Review of a minibinder against the Escherichia coli repressor of dicB

The binder covers a mostly helical surface near the N-terminus of its target, the Escherichia coli repressor protein of division inhibition gene dicB. Leucine and tyrosine side chains lie there among charged residues, beside a short polar loop.

Target sequence: MLKTDALLYFGSKTKLAQAAGIRLASLYSWKGDLVPEGRAMRLQEASGGELQYDPKVYDEYRKTKRAGRLNNENHS

Starting binder, 84 residues: MSMAELKRRVDARVKAMIRAVDEVGPAARPRVSPEEIDRAAVPIRKYARLAKIAVRRGDPRAVARNLRLARRELVRFIRKMRAQ

Here is the predicted structure of the unmutated complex.
């Protein structure tokens, strides 16, 4: 679940935070492009299913992160 | 223009507009509150979402209309944040 898709659905950071069950200040600590996985199911429910939690998206993100920046410094 | 190409252009345009909000809005702090910045950005997000929906429905006229409206709201937002 992309943060931008969730933000566009709820329209405001205030409404997104309310739907995620967090304070607005906590929303500003969200890093990366994805909604924190622990909030995604709640946001799916709050959107009537229009926002979808897909565990494979998070599995792939974690796999890419563990692999690191392959070949970034191997080219010369 | 193909619908795949239109989708790529809309996604890029929306990303750029949201990035501009996230750069310009906080620059008005502390004069403008986080809540006011967020509220002022709502119309931009509304039309950006409608443009993305129009892409999924294959309606390029609605895409153009909603992107134009989102851009107009972004200009208004920037003026508001920079005026005070």
């Amino acid at each position: 679940m992309l943060k931008t898709d969730a933000l566009l659905y709820f329209g405001s950071k205030t409404k997104l935070a309310q739907a995620a069950g967090i304070r607005l200040a906590s929303l500003y600590s969200w890093k990366g492009d994805l909604v924190p996985e622990g909030r995604a199911m709640r946001l799916q429910e709050a959107s009537g299913g229009e926002l979808q939690y897909d565990p494979k998206v998070y599995d792939e993100y974690r796999k890419t992160k563990r692999a690191g920046r392959l070949n970034n410094e191997n080219h010369s | 223009m193909s619908m795949a190409e239109l989708k790529r252009r809309v996604d890029a345009r929306v990303k750029a507009m949201i990035r501009a909000v996230d750069e310009v809005g906080p620059a008005a702090r502390p004069r403008v509150s986080p809540e006011e910045i967020d509220r002022a950005a709502v119309p931009i997000r509304k039309y950006a979402r409608l443009a993305k929906i129009a892409v999924r429905r294959g309606d390029p006229r609605a895409v153009a209309r909603n992107l134009r409206l989102a851009r107009r709201e972004l200009v208004r937002f920037i003026r508001k944040m920079r005026a005070q």

The binder's second helix makes most of the starting interface. Its Asp38 and Val42 sit by the target's Ser12, its Arg45, Ala48 and Arg49 gather around target Leu8, and its Lys52 pairs with target Asp5. All structures and outcomes here come from computation, and none has been tested experimentally. Each variant is built from and compared with the reference, the best design so far.

1. D38T, V42N, A48L and R49Y together are predicted to destabilize the complex greatly. In the reference, these second-helix positions supply hydrogen bonds to target Lys13 and Thr14, packing against Ser12, Leu8 and Tyr9, and a salt bridge to Glu50. The variant cannot be placed reliably on the target, so its contacts are unknown and no single swap can be blamed.

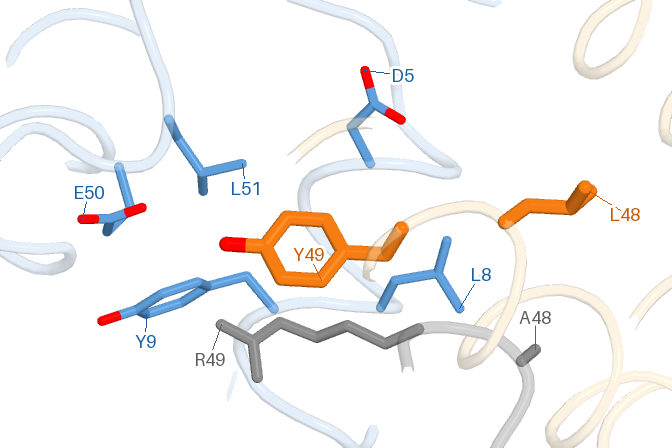
R49Y and A48L near target Leu8, Tyr9 and Glu50, with old side chains in gray, new ones in orange and target residues in blue. Throughout, dashed lines are the polar contacts of just the one model drawn; the text goes by what most predictions agree on, which may be fewer bonds.

2. With D22W, predicted affinity is far lower. Asp22, on the binder's first helix, forms a salt bridge with target Lys13, and with tryptophan there no dependable binding arrangement emerges. The lost charge, the added bulk or both may be responsible.

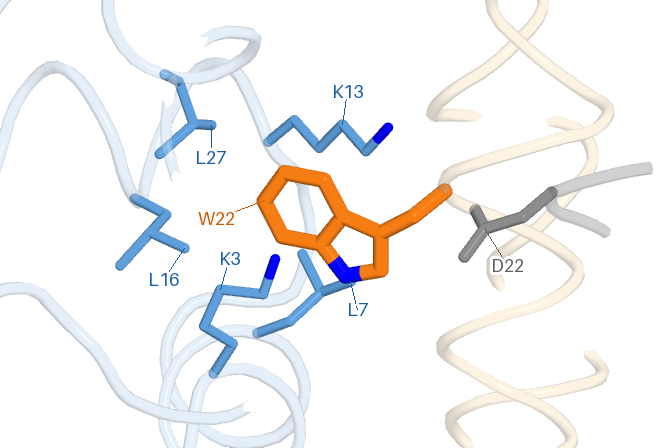
D22W beside target Leu7, Lys13 and Leu16.

3. I18V and R49Y leave predicted affinity about the same, and neither is kept. The binder's first-helix position 18 only grazes the target with either side chain. Binder Tyr49 stays against target Leu8 and Tyr9 and replaces the salt bridge to Glu50 with a hydrogen bond. Binder Val14 now meets target Leu8, and binder Lys15 pairs with target Asp33, so gains and losses may cancel.

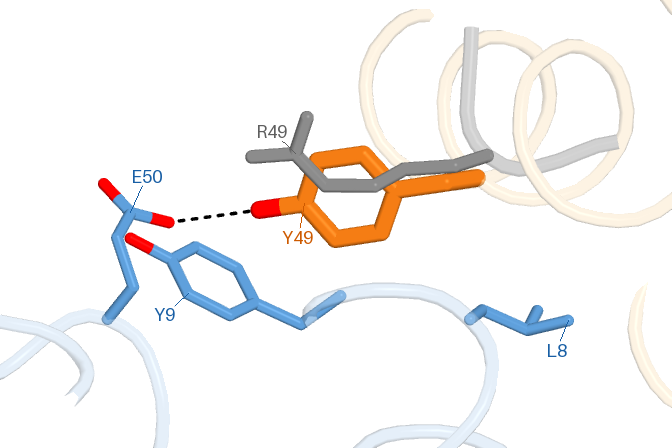
R49Y with target Leu8, Tyr9 and Glu50.

4. R49F is expected to reduce affinity. Phenylalanine keeps the contacts with target Leu8 and Tyr9 and reaches Leu51, but rests against Glu50 without pairing with its charge. Binder Asp22 also loses its salt bridge to target Lys13, and binder Asp38 its bond to the backbone of target Thr14. The added packing apparently does not repay these polar losses.

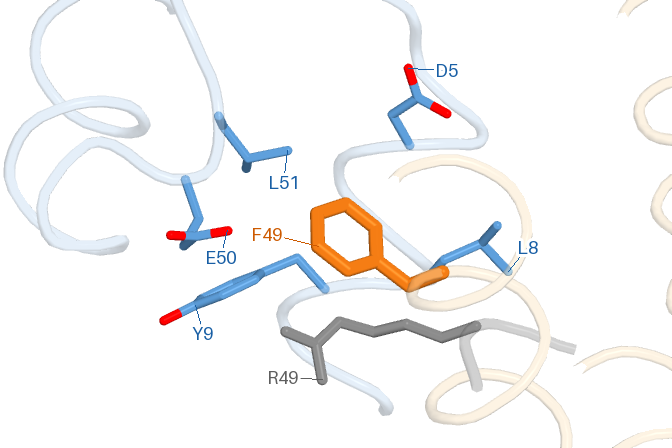
R49F among target Leu8, Tyr9, Glu50 and Leu51.

5. R9M and R49W are predicted to stabilize the complex greatly, and this variant becomes the reference. Position 9, on the binder's first helix, has no lasting target contact before or after. Binder Trp49 gives up the salt bridge but spreads across target Asp5, Leu8, Tyr9, Glu50 and Leu51. Its broad ring plausibly covers enough surface to repay the lost charge, as phenylalanine's may not, though this variant alone cannot separate the swaps. The gain comes despite binder Asp22 losing its pairing with target Lys13.

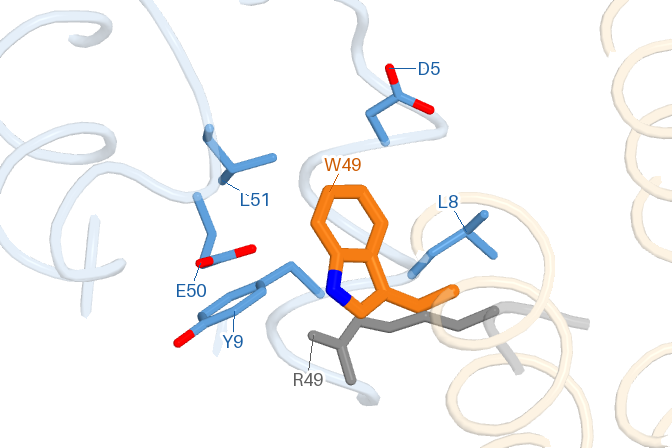
R49W among target Asp5, Leu8, Tyr9, Glu50 and Leu51.

6. With R45Y, K52R, R76K and A83R, predicted affinity decreases sharply. Binder Tyr45 still lies against target Leu7 and Leu8 but lacks arginine's hydrogen bond to the Gly11 backbone. Binder Arg52 preserves the salt bridge to target Asp5, and third-helix positions 76 and 83 stay out of the interface. Binder Val42 also leaves target Gly11 and Ser12. A looser hold on that loop may contribute, but the cause is not isolated.

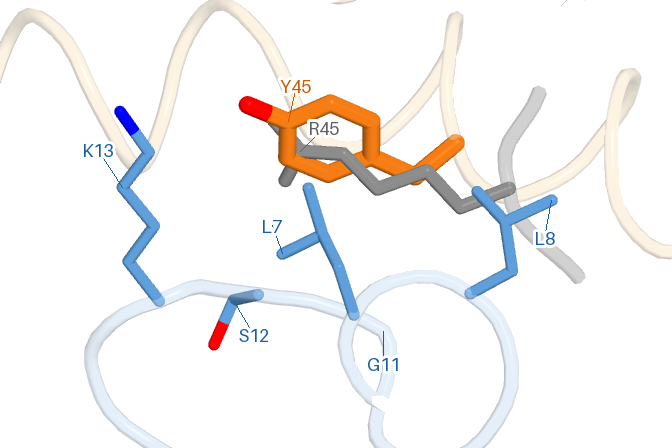
R45Y beside target Leu7, Leu8, Gly11 and Ser12.

7. R29A, D38E, K46R and A48L are expected to reduce affinity. Binder Glu38 keeps the hydrogen bond to the backbone of target Lys13 but loses contact with Ser12, as does binder Val42. Binder Leu48 touches target Leu8 as alanine did, while binder positions 29 and 46 have little or no contact either way. The longer acid may fit the target loop poorly, although the other swaps could share the cost.

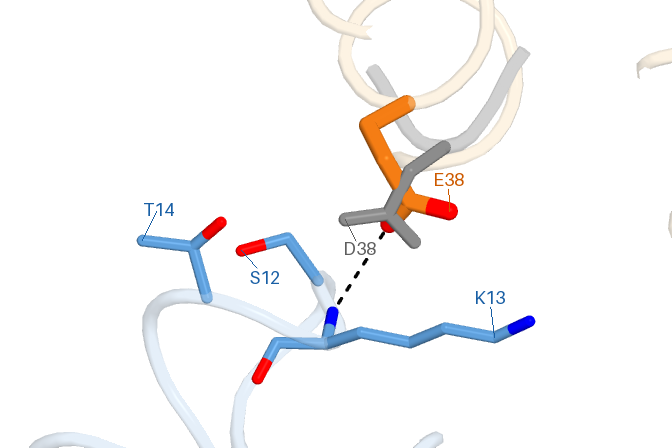
D38E beside target Ser12, Lys13 and Thr14.

8. W49R with R71Q gives a far lower predicted affinity. Binder Arg49 regains the salt bridge to target Glu50 but gives up tryptophan's reach to Asp5 and Leu51. Position 71, on the binder's third helix, has no persistent target contact, so the contacts do not explain any part it plays.

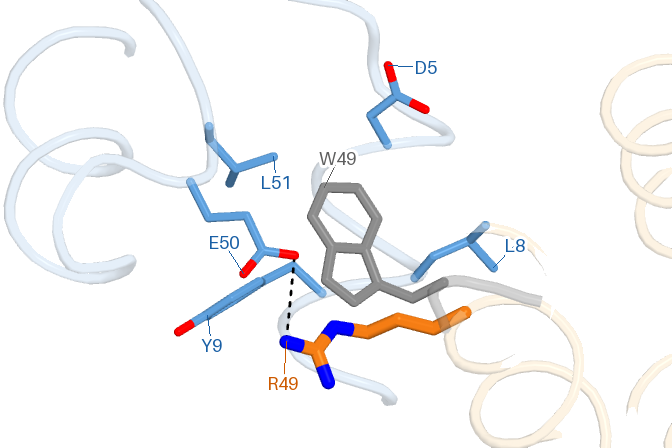
W49R with target Asp5, Leu8, Tyr9, Glu50 and Leu51.

9. W49R alone is predicted to destabilize the complex. Broad packing again gives way to a narrower contact with target Leu8 and Tyr9 and a salt bridge to Glu50. Restored bonds from binder Asp22 and Asp38 to target Lys13 and Thr14 do not make up the difference. This isolates tryptophan as the better of the two residues in this background, probably because it covers more of the target.

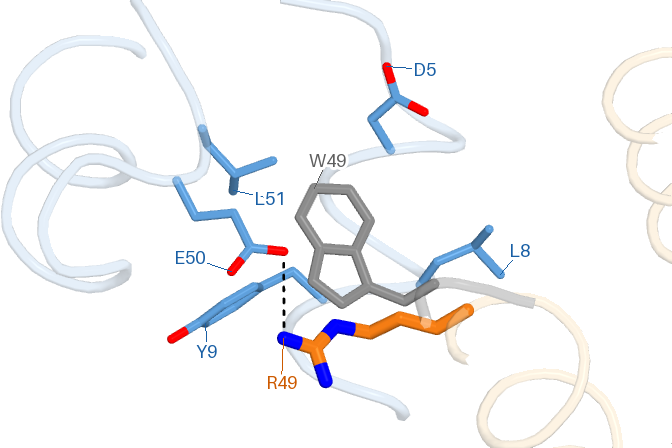
W49R near target Leu8, Tyr9 and Glu50.

10. With R29M, I44M, R45Y and W49R, predicted affinity increases slightly, and all four pass into the new reference. The binder shifts on the target. Its loop residue Met29 reaches target Tyr28, while its Met44 stays out of contact. Binder Tyr45 lies against target Leu7, Leu8 and Ser12 without the bond to Gly11, and binder Arg49 covers less than tryptophan but hydrogen-bonds to the backbone of target Tyr9. Binder Lys15 gains a salt bridge to target Asp33, and binder Ile18 settles against target Thr4 and Leu7. The shift may explain why swaps seen in poorer variants are tolerated here, but none can take the credit alone.

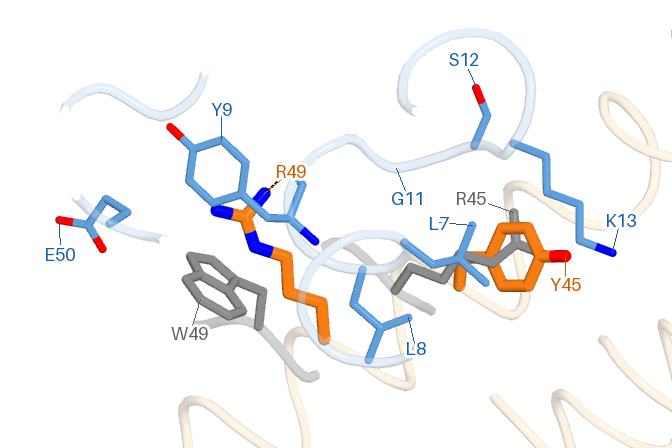
R45Y and W49R with target Leu7, Leu8, Tyr9, Ser12 and Glu50.

11. P34L is expected to enhance affinity, and it is carried forward. Pro34, early in the binder's second helix, touches only target Leu24, whereas leucine extends to Ala25 and Tyr28 as well. The larger nonpolar side chain seems to suit this hydrophobic face of a target helix, even though binder Met29 loses its own contact with target Tyr28.

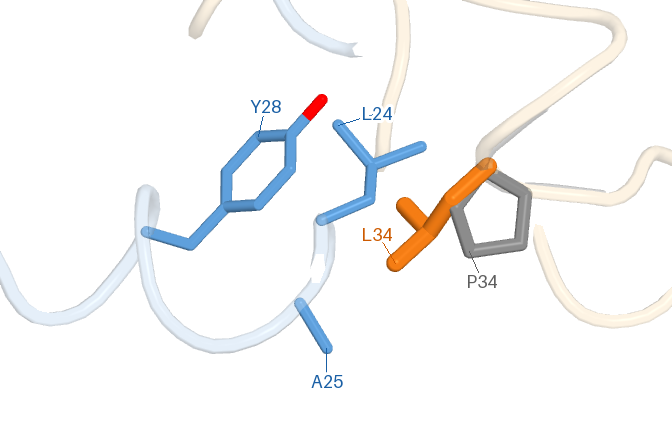
P34L beside target Leu24, Ala25 and Tyr28.

12. Predicted affinity is lower with D38E alone. In the reference, binder Asp38 nestles against target Ser12 and Lys13 and hydrogen-bonds to the backbones of Lys13 and Thr14 and to the Thr14 side chain. Glutamate keeps the Lys13 backbone bond and adds a salt bridge to that lysine, a contact with target Leu24 and a hydrogen bond to Tyr28, but lets go of Ser12 and Thr14. Binder Pro26 also leaves target Tyr28. The exact placement of the shorter carboxylate appears to matter more than the new partners.

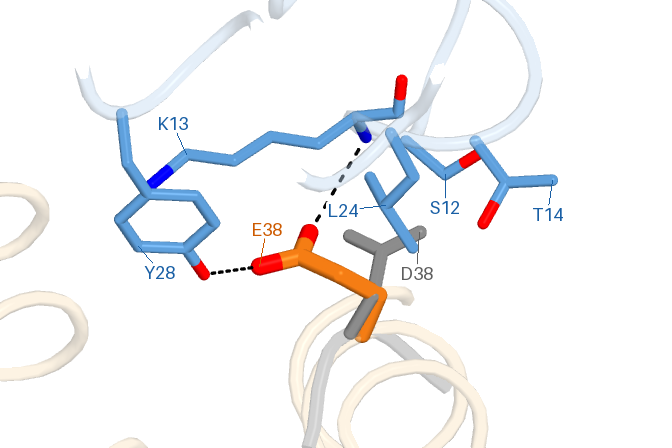
D38E among target Ser12, Lys13, Thr14, Leu24 and Tyr28.

13. G25A, D38K, R49Y and K80R are predicted to destabilize the complex severely. The modelled binding position is too uncertain to read contacts from. In the reference, binder Gly25 and Lys80 lie outside the interface, while Asp38 and Arg49 both bond to the target backbone. Lysine at 38 is a plausible cause, since it cannot accept hydrogen bonds and would bring positive charge near target Lys13, but the other swaps may contribute.

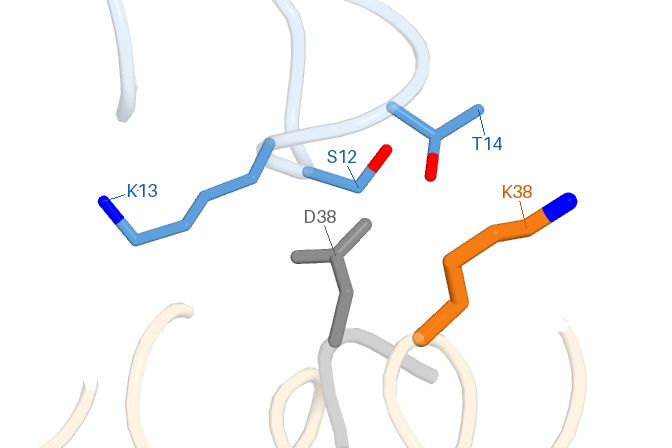
D38K beside target Ser12, Lys13 and Thr14.

14. D38L is expected to reduce affinity greatly. Leucine touches target Lys13 and Leu24 but makes none of aspartate's hydrogen bonds. Binder Leu34 also loses target Leu24 and Ala25, and binder Pro26 loses target Tyr28. Since leucine resembles aspartate in shape, this suggests that the carboxylate anchors the region and supports the packing around it.

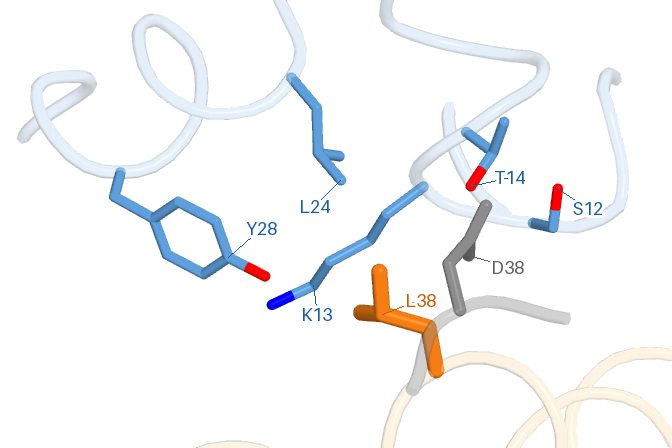
D38L among target Lys13, Thr14, Leu24 and Tyr28.

15. With V55L and R71E, predicted affinity is essentially unchanged, and the reference stands. Neither binder position, on the second and third helices respectively, holds a contact with the target before or after. Binder Tyr45 picks up target Gly11 without evident benefit.

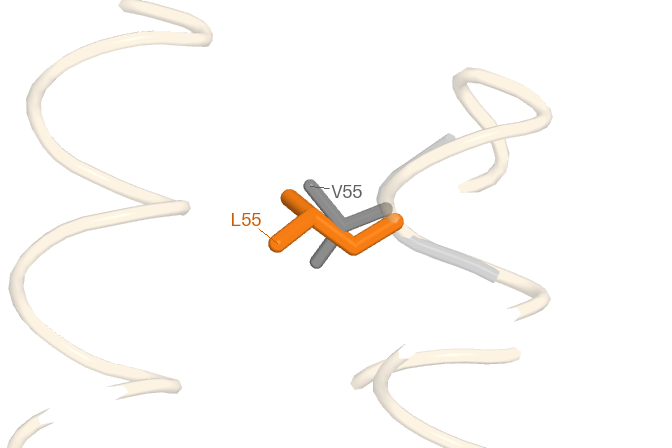
V55L on the binder, with no target residue near enough to draw.

The best design is variant 11, whose predicted affinity is far higher than that of the start and whose interface is modelled with confidence. It carries R9M, R29M, P34L, I44M and R45Y, with position 49 back at arginine.

Final binder: MSMAELKRMVDARVKAMIRAVDEVGPAAMPRVSLEEIDRAAVPMYKYARLAKIAVRRGDPRAVARNLRLARRELVRFIRKMRAQ

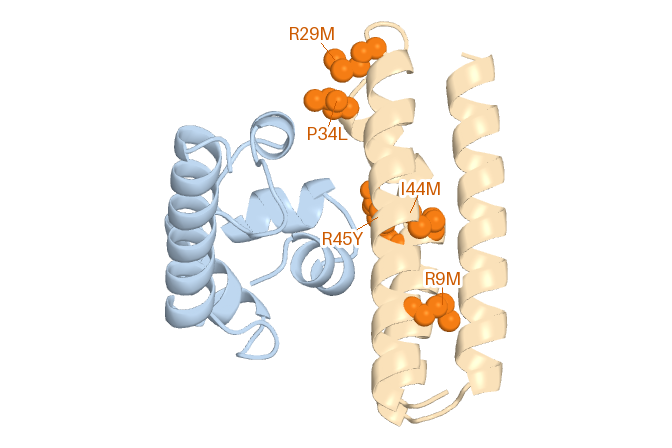
The whole final complex, with the target in pale blue, the binder in pale orange and side chains that differ from the start as orange spheres.

The predictions favor an interface carried by the binder's second helix. The clearest preferences are aspartate at 38, bonding to target Lys13 and Thr14, and leucine at 34, covering target Leu24, Ala25 and Tyr28. Around target Leu8, binder positions 45 and 49 seem best considered together: with Arg45, tryptophan is favored at 49, while the shifted final arrangement uses Tyr45 and Arg49 alongside Ala48. Binder Ile18 adds nonpolar packing, and binder Lys15, Asp22 and Lys52 pair with target Asp33, Lys13 and Asp5 respectively, though most of these are not tested singly. The predictions disfavor a longer or nonpolar side chain at 38 and probably a positive one, tryptophan at 22, and phenylalanine at 49 in the starting background.